# Minibinder variants against a CVNH domain-containing protein

The target was a CVNH domain-containing protein from Rhizobiaceae. Its binding site consisted mostly of loops and strands, mixing acidic, small and aromatic residues.

Target sequence: MRSLALFAACGCVSGVSIAAPTFLDGAYGNAEGCIYAKTGESSGADAFFLLNDEGITTATAYCQFEGTAAKTASGFSIRTRCDAEGEVGPKETVALDRSAMGYTIRFNDGTTWGPLSQCRR

Starting 83-residue minibinder: NSELERLLKTVFESEENMKELKRALKRIARETKSPEIKRNLKRLARRLKSIIRFYEAGDERPFRFHAKVFERAAQRTLRLMNQ

Computed backbone of the complex, before any changes:
């Protein structure tokens, strides 16, 4: 009597989708970025930085994170590709370095953005 | 410039409208004498190229965000041109 296990019951019920844990403990940004993270609204200001689990957003760039973040001694590393002012950059691994002031984003060429403070809930 | 003002009103209603504005920005930038205005028009065209790419990919969040920032930058450039 295989079917009796009433798999039915268990097997036929769609499991509840459980969101995977995020690797950041919230969003990080400047004032404009954190307002956007909270409200979903942007003033259109040029001074904008937002770091979250999806990627990095500036006024002129979007860097989507790909794959899984790897834990490092100073924070995380993760693959990304940036689209900035009409140009798509190469895929690269960026470092997200934690300090008391938040995260600093470090690109392969030595460019850094930040530190970005944690947005208030 | 009345052409840019007209094109901006409907720019994000279709991909063709975005491409039309991008072409107009590049053309007017070539015709513009002011280095500052020329730089701004070229930057707007480059930013619109990214926005078109977000639209084509169906990346709604970066599309909406960058469209909003683009509109603000475009209005600033129009104000400079109308001085």
């Amino acid at each position: 009597m295989r079917s009796l296990a009433l798999f039915a019951a268990c097997g036929c019920v769609s499991g509840v989708s459980i969101a995977a844990p995020t690797f950041l403990d919230g969003a990080y940004g400047n004032a404009e970025g954190c307002i956007y993270a909270k409200t979903g609204e942007s003033s259109g200001a040029d001074a904008f930085f937002l770091l979250n689990d999806e990627g990095i957003t500036t006024a002129t760039a979007y860097c989507q994170f790909e794959g899984t973040a790897a834990k490092t001694a100073s924070g995380f590393s993760i693959r990304t590709r940036c689209d900035a002012e009409g140009e798509v950059g190469p895929k690269e691994t960026v470092a997200l370095d934690r300090s008391a002031m938040g995260y600093t984003i470090r690109f392969n060429d030595g460019t850094t953005w930040g530190p970005l403070s944690q947005c208030r809930r | 410039n009345s052409e840019l003002e007209r094109l901006l009103k409907t720019v994000f209603e279709s991909e063709e409208n975005m491409k039309e504005l991008k072409r107009a920005l590049k053309r007017i930038a070539r015709e513009t004498k002011s280095p500052e205005i020329k730089r701004n028009l070229k930057r707007l065209a480059r930013r619109l190229k990214s926005i078109i790419r977000f639209y084509e990919a169906g990346d709604e969040r970066p599309f909406r965000f960058h469209a909003k920032v683009f509109e603000r930058a475009a209005q600033r450039t129009l104000r400079l041109m109308n001085q």

The binder's helix 3 lay along target residues Asp83 to Val88, while helix 4 faced Ser42 to Phe48 and Thr57 to Tyr62. Each round made one mutation in the running best, initially the starting design. All structures and binding changes were computed, and none was checked by experiment.

## Round 1: V11A

The predicted affinity of the V11A variant, set against the starting design, came out ahead. Neither valine nor alanine in this binder loop kept contact with the target, so the interface did not explain the gain. V11A was carried forward.

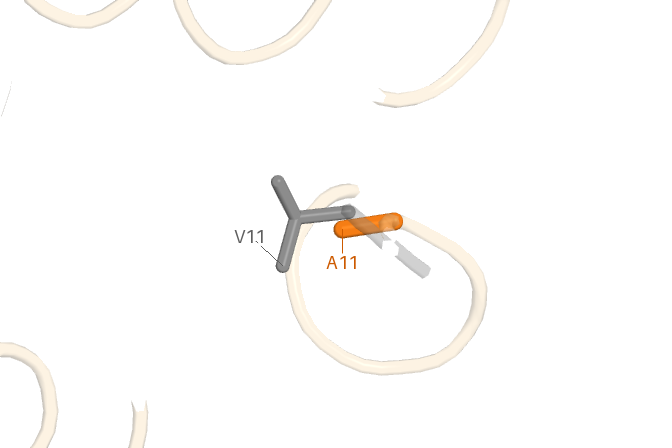
V11A, with the old side chain gray and the new one orange; target residues, blue in other close-ups, are too distant to appear. The close-ups each come from a single predicted structure, whose polar contacts are dashed; the description keeps to bonds found in a majority of the models.

## Round 2: K49Y

Carrying K49Y, the binder was predicted to bind worse than the running best. Lysine and tyrosine on helix 3 both rested against target Gly86. Losing a positive charge near an acidic loop may have been the cost. Lys49 stayed.

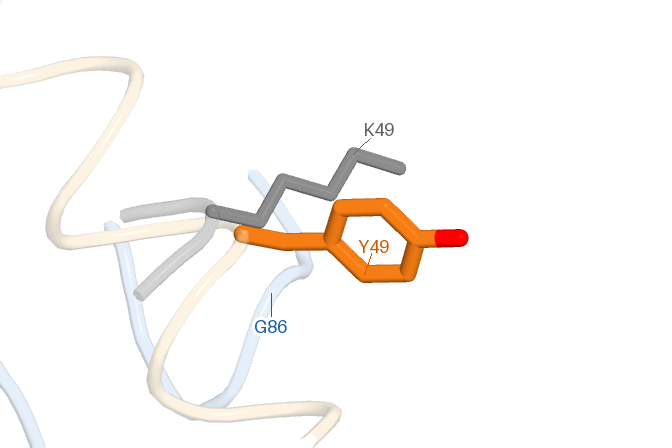
K49Y beside target Gly86.

## Round 3: R53I

With R53I applied, predicted binding was greatly reduced. Arg53 on helix 3 had formed a salt bridge with target Asp83, hydrogen-bonded to the Gly86 backbone and touched Val88. The variant could not be placed reliably, plausibly because isoleucine's short, nonpolar side chain can make neither polar contact. Arg53 stayed.

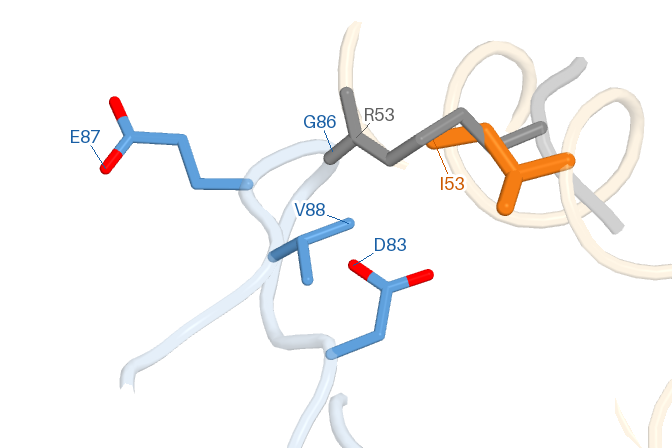
R53I with target Asp83, Gly86 and Val88.

## Round 4: R76Y

With R76Y, modelled binding weakened sharply. Arg76 on helix 4 had paired with target Asp46, a salt bridge that neutral tyrosine cannot form, so the charge probably mattered. The variant had no dependable binding geometry and was dropped.

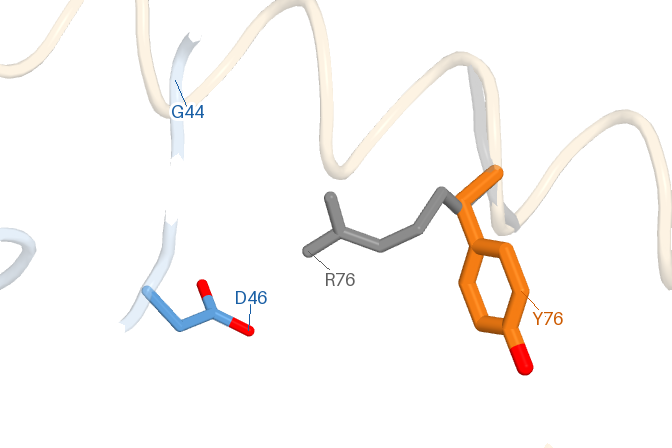
R76Y overlaid on the earlier pose, near target Gly44 and Asp46.

## Round 5: R46H

R46H pushed predicted binding far downward. Arg46 on helix 3 had lain against target Glu85, forming a salt bridge, and shared a backbone-to-backbone hydrogen bond with Gly86. Shorter, mostly neutral histidine may suit this acidic loop poorly, though the variant's placement was uncertain. Arg46 stayed.

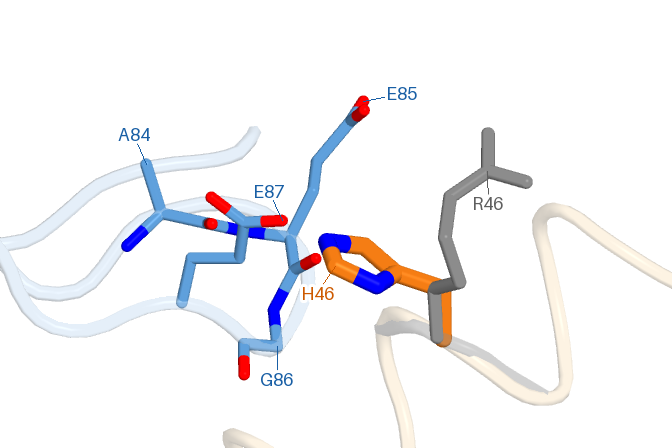
R46H overlaid on the earlier pose, near target Glu85 and Gly86.

## Round 6: H66R

Next came H66R, which greatly worsened computed binding. His66 on helix 4 had hydrogen-bonded to the target backbone at Thr58 and Ala61 while touching Thr60. Arginine was perhaps too long for that arrangement. No trustworthy complex emerged, and His66 stayed.

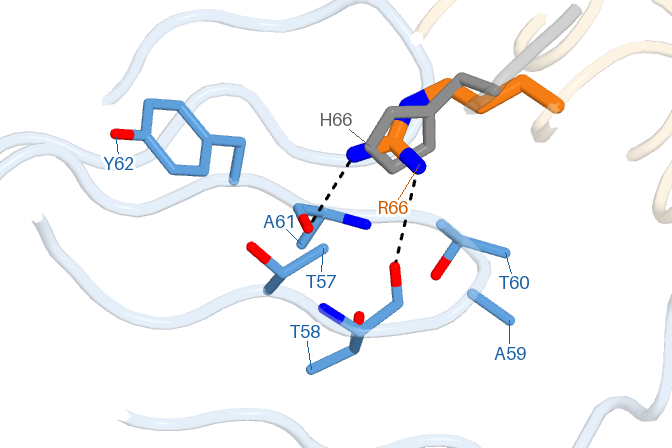
H66R with target Thr57 through Tyr62.

## Round 7: R53Y

The predicted affinity of the R53Y variant came out far behind the running best, with its position on the target unresolved. Although tyrosine can donate a hydrogen bond, it lacks the charge that paired binder Arg53 with target Asp83, a likely shortcoming shared with isoleucine. Arg53 stayed.

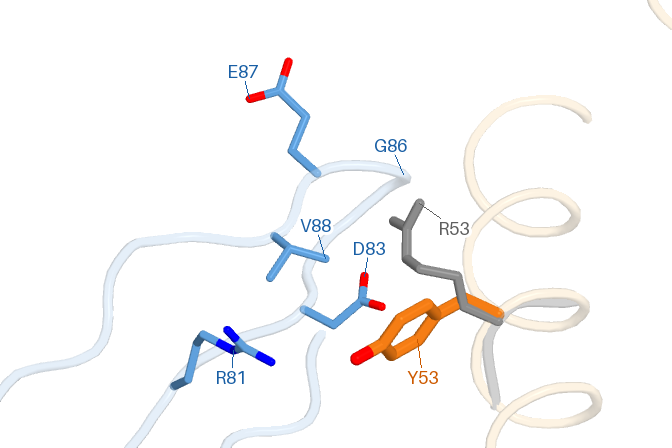
R53Y overlaid on the earlier pose, near target Asp83, Gly86 and Val88.

## Round 8: F65H

Carrying F65H, the binder was predicted to bind far better than the running best. Phe65 on helix 4 had nestled among target Tyr36, Ser42, Phe48, Thr57 and Ala59. Histidine still touched Ser42, Phe48 and Thr57, and added hydrogen bonds to Ser42 and the Thr58 backbone. This partly polar pocket apparently favored a ring that could both fill it and bond to it.

Elsewhere, binder Lys68 gained contact with target Gly44, while binder Arg72 stopped leaning on target Ser43. F65H was carried forward alongside V11A.

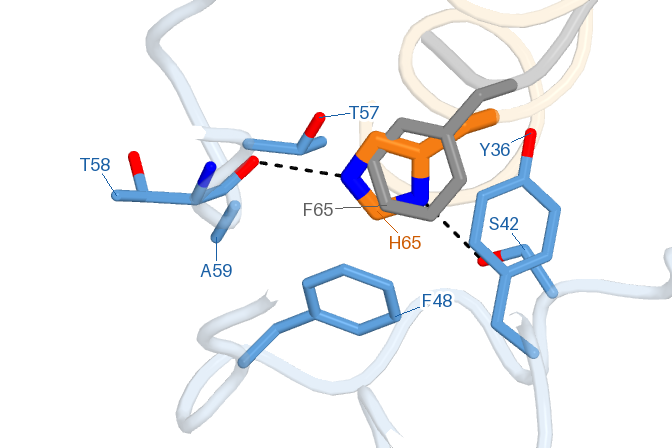
F65H among target Tyr36, Ser42, Phe48, Thr57, Thr58 and Ala59.

## Round 9: H65N

With H65N applied, expected binding was much reduced. Asparagine kept the hydrogen bonds to target Ser42 and Thr58 and touched Tyr36 and Phe48, but no longer fitted closely against Ser42 and Thr57. Among other shifts, binder Arg76 lost its salt bridge to target Asp46, and binder Arg47 gained one to target Glu85. Hydrogen bonding without the ring seemed insufficient, and His65 stayed.

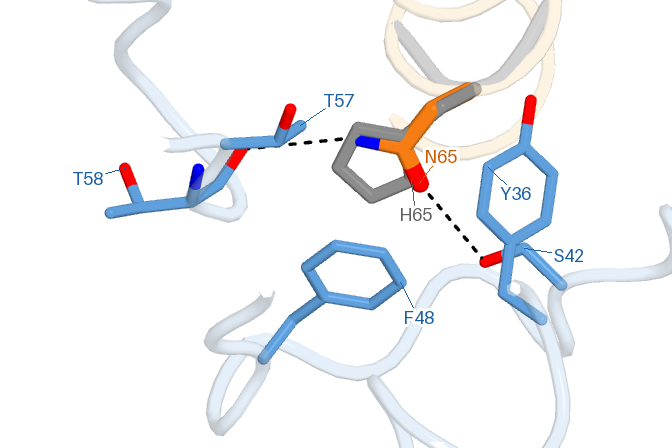
H65N with the old binder overlaid on the new pose, near target Ser42, Phe48 and Thr58.

## Round 10: H66D

With H66D, predicted binding weakened severely, and the variant had no reliable placement. Aspartate normally cannot donate side-chain hydrogen bonds, and may have been unable to replace those from binder His66 to the target backbone at Thr58 and Ala61. Both charges had now fared poorly here, suggesting a need for histidine's geometry. His66 stayed.

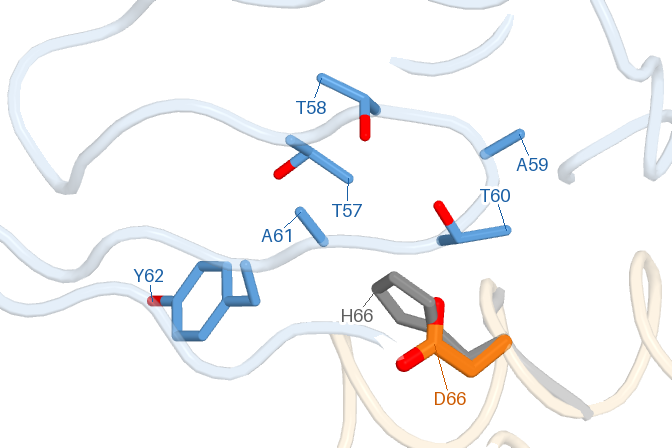
H66D overlaid on the earlier pose, near target Thr58, Thr60 and Ala61.

## Round 11: A24L

Basically, A24L moved predicted binding nowhere. This helix 2 position made no lasting target contact as either alanine or the larger leucine, consistent with its distance from the interface. The mutation was not kept.

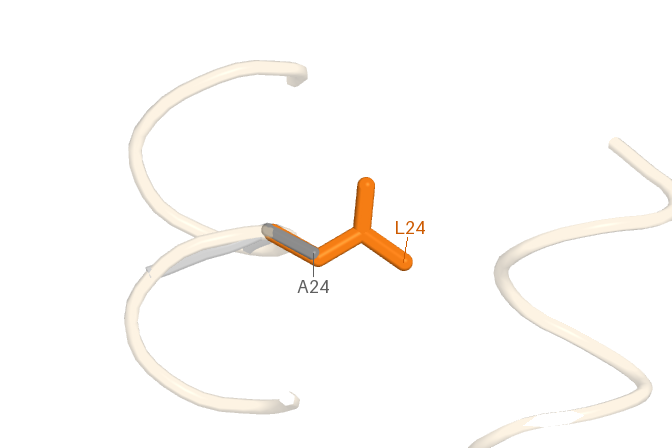
A24L, with no target residue near enough to draw.

## Round 12: R43K

Next came R43K, which left computed binding about the same. Arg43 on helix 3 had rested on target Glu85 and formed a salt bridge with it, whereas lysine made no persistent contact. That bridge appeared dispensable, at least while a positive charge remained. Arg43 stayed.

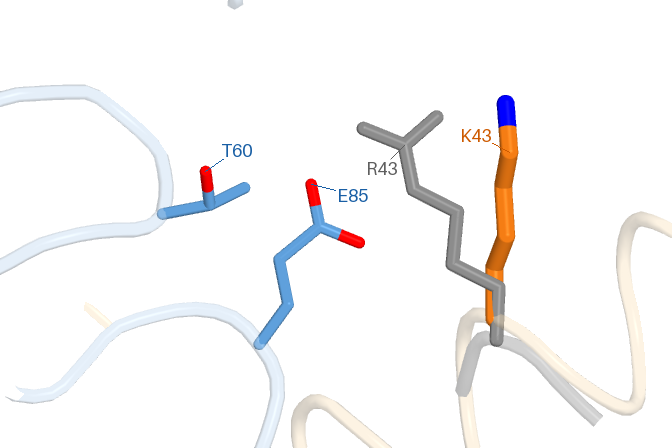
R43K near target Thr60 and Glu85.

## Round 13: R46Y

The modelled affinity of the R46Y variant came out far behind, without a convincing complex. In the running best, binder Arg46 now showed only its backbone hydrogen bond to target Gly86, which did not explain such dependence on the side chain. As with histidine, lost charge or an awkward ring may have been responsible. Arg46 stayed.

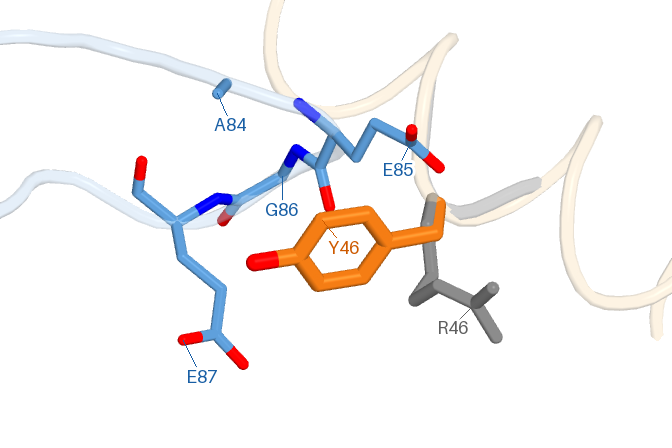
R46Y overlaid on the earlier pose, near target Ala84 through Glu87.

## Round 14: R43G

Carrying R43G, the binder was expected to bind worse than the running best. Glycine lost the contact with target Glu85, but so had lysine, without penalty. The difference may reflect the missing positive charge or glycine's tendency to destabilize helices. Arg43 stayed.

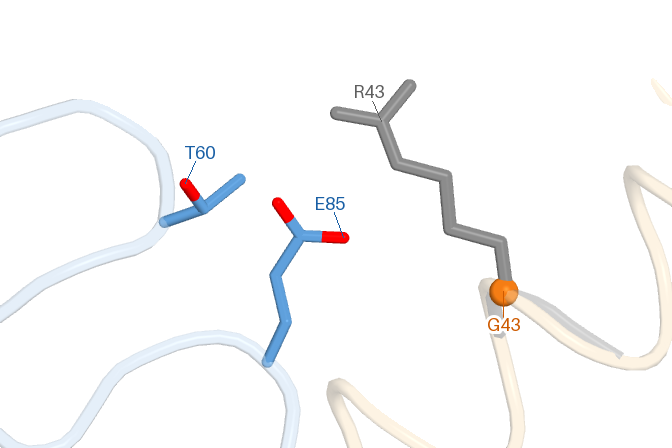
R43G near target Thr60 and Glu85.

## Round 15: V69R

With V69R applied, predicted binding was strongly reduced. Val69 on helix 4 had sat against target Gly44 and Ala59. Arginine kept both contacts and added hydrogen bonds to the backbones of Gly44, Ala45 and Ala59.

However, the binder's histidines changed partners: His65 lost target Ser42 and met Tyr36, while His66 traded its backbone bond at target Thr58 for one at Ala59. The bulkier residue probably disturbed contacts worth more than those it added. Val69 stayed.

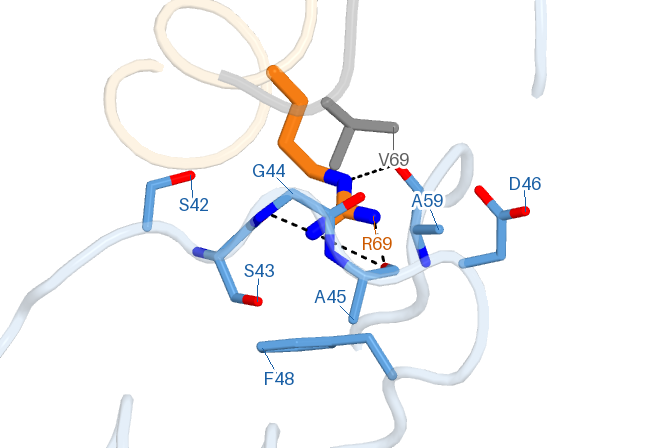
V69R with target Ser42, Gly44, Ala45 and Ala59.

## Round 16: R47M

With R47M, modelled binding held steady. Arginine and methionine on helix 3 both lay against target Thr60, suggesting that this contact needed no charge. Binder Arg46 regained its salt bridge to target Glu85, with no net benefit. The mutation was not kept.

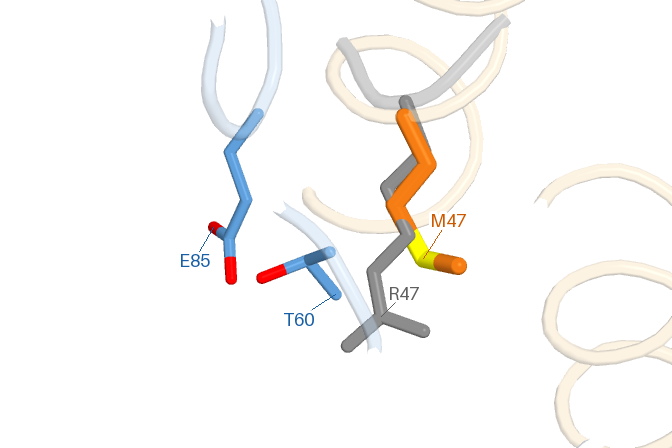
R47M near target Thr60 and Glu85.

## Round 17: R76K

R76K pushed predicted binding neither up nor down. Lysine preserved the salt bridge from helix 4 to target Asp46. Together with the tyrosine result, this suggested that positive charge was the main requirement. Arg76 stayed.

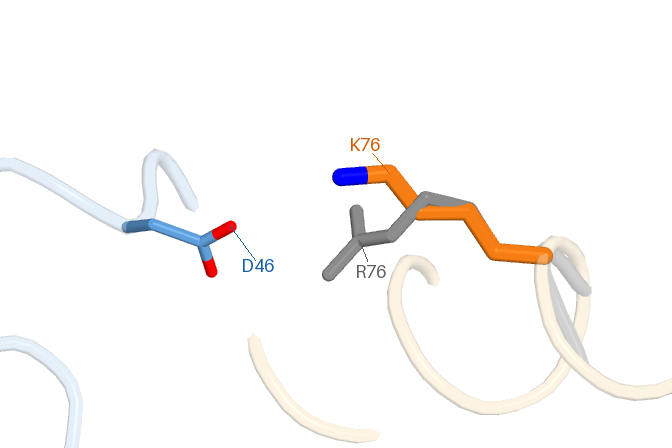
R76K with the old binder overlaid on the new pose, beside target Asp46.

## The overall best design

The overall best carried V11A and F65H. It had a confidently modelled interface and was predicted to bind far better than the starting design.

Final sequence: NSELERLLKTAFESEENMKELKRALKRIARETKSPEIKRNLKRLARRLKSIIRFYEAGDERPFRHHAKVFERAAQRTLRLMNQ

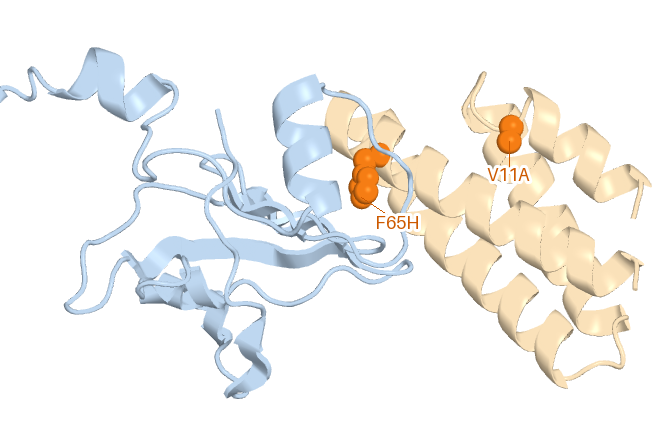
The final complex, with the target pale blue, the binder pale orange and the mutated side chains as orange spheres.

## What the target wants from a binder

On helix 4, the predictions favored histidines at binder positions 65 and 66, hydrogen-bonding to target Ser42 and the backbone at Thr58 and Ala61. Phenylalanine or asparagine at 65 and arginine or aspartate at 66 fared much worse. Nearby, position 69 did far better with compact valine than with arginine, and position 76 favored arginine or lysine opposite target Asp46.

On helix 3, the predictions favored arginines at 46 and 53, facing the target's acidic stretch from Asp83 to Glu87, and argued against ring-shaped replacements at either position or isoleucine at 53. Position 49 preferred lysine to tyrosine, 43 tolerated lysine but not glycine, and 47 accepted methionine. Away from the interface, alanine was favored over valine at 11. Overall, the models favored positive charges facing the target's acids and polar rings against its exposed backbone, without bulky neighbors to disturb them.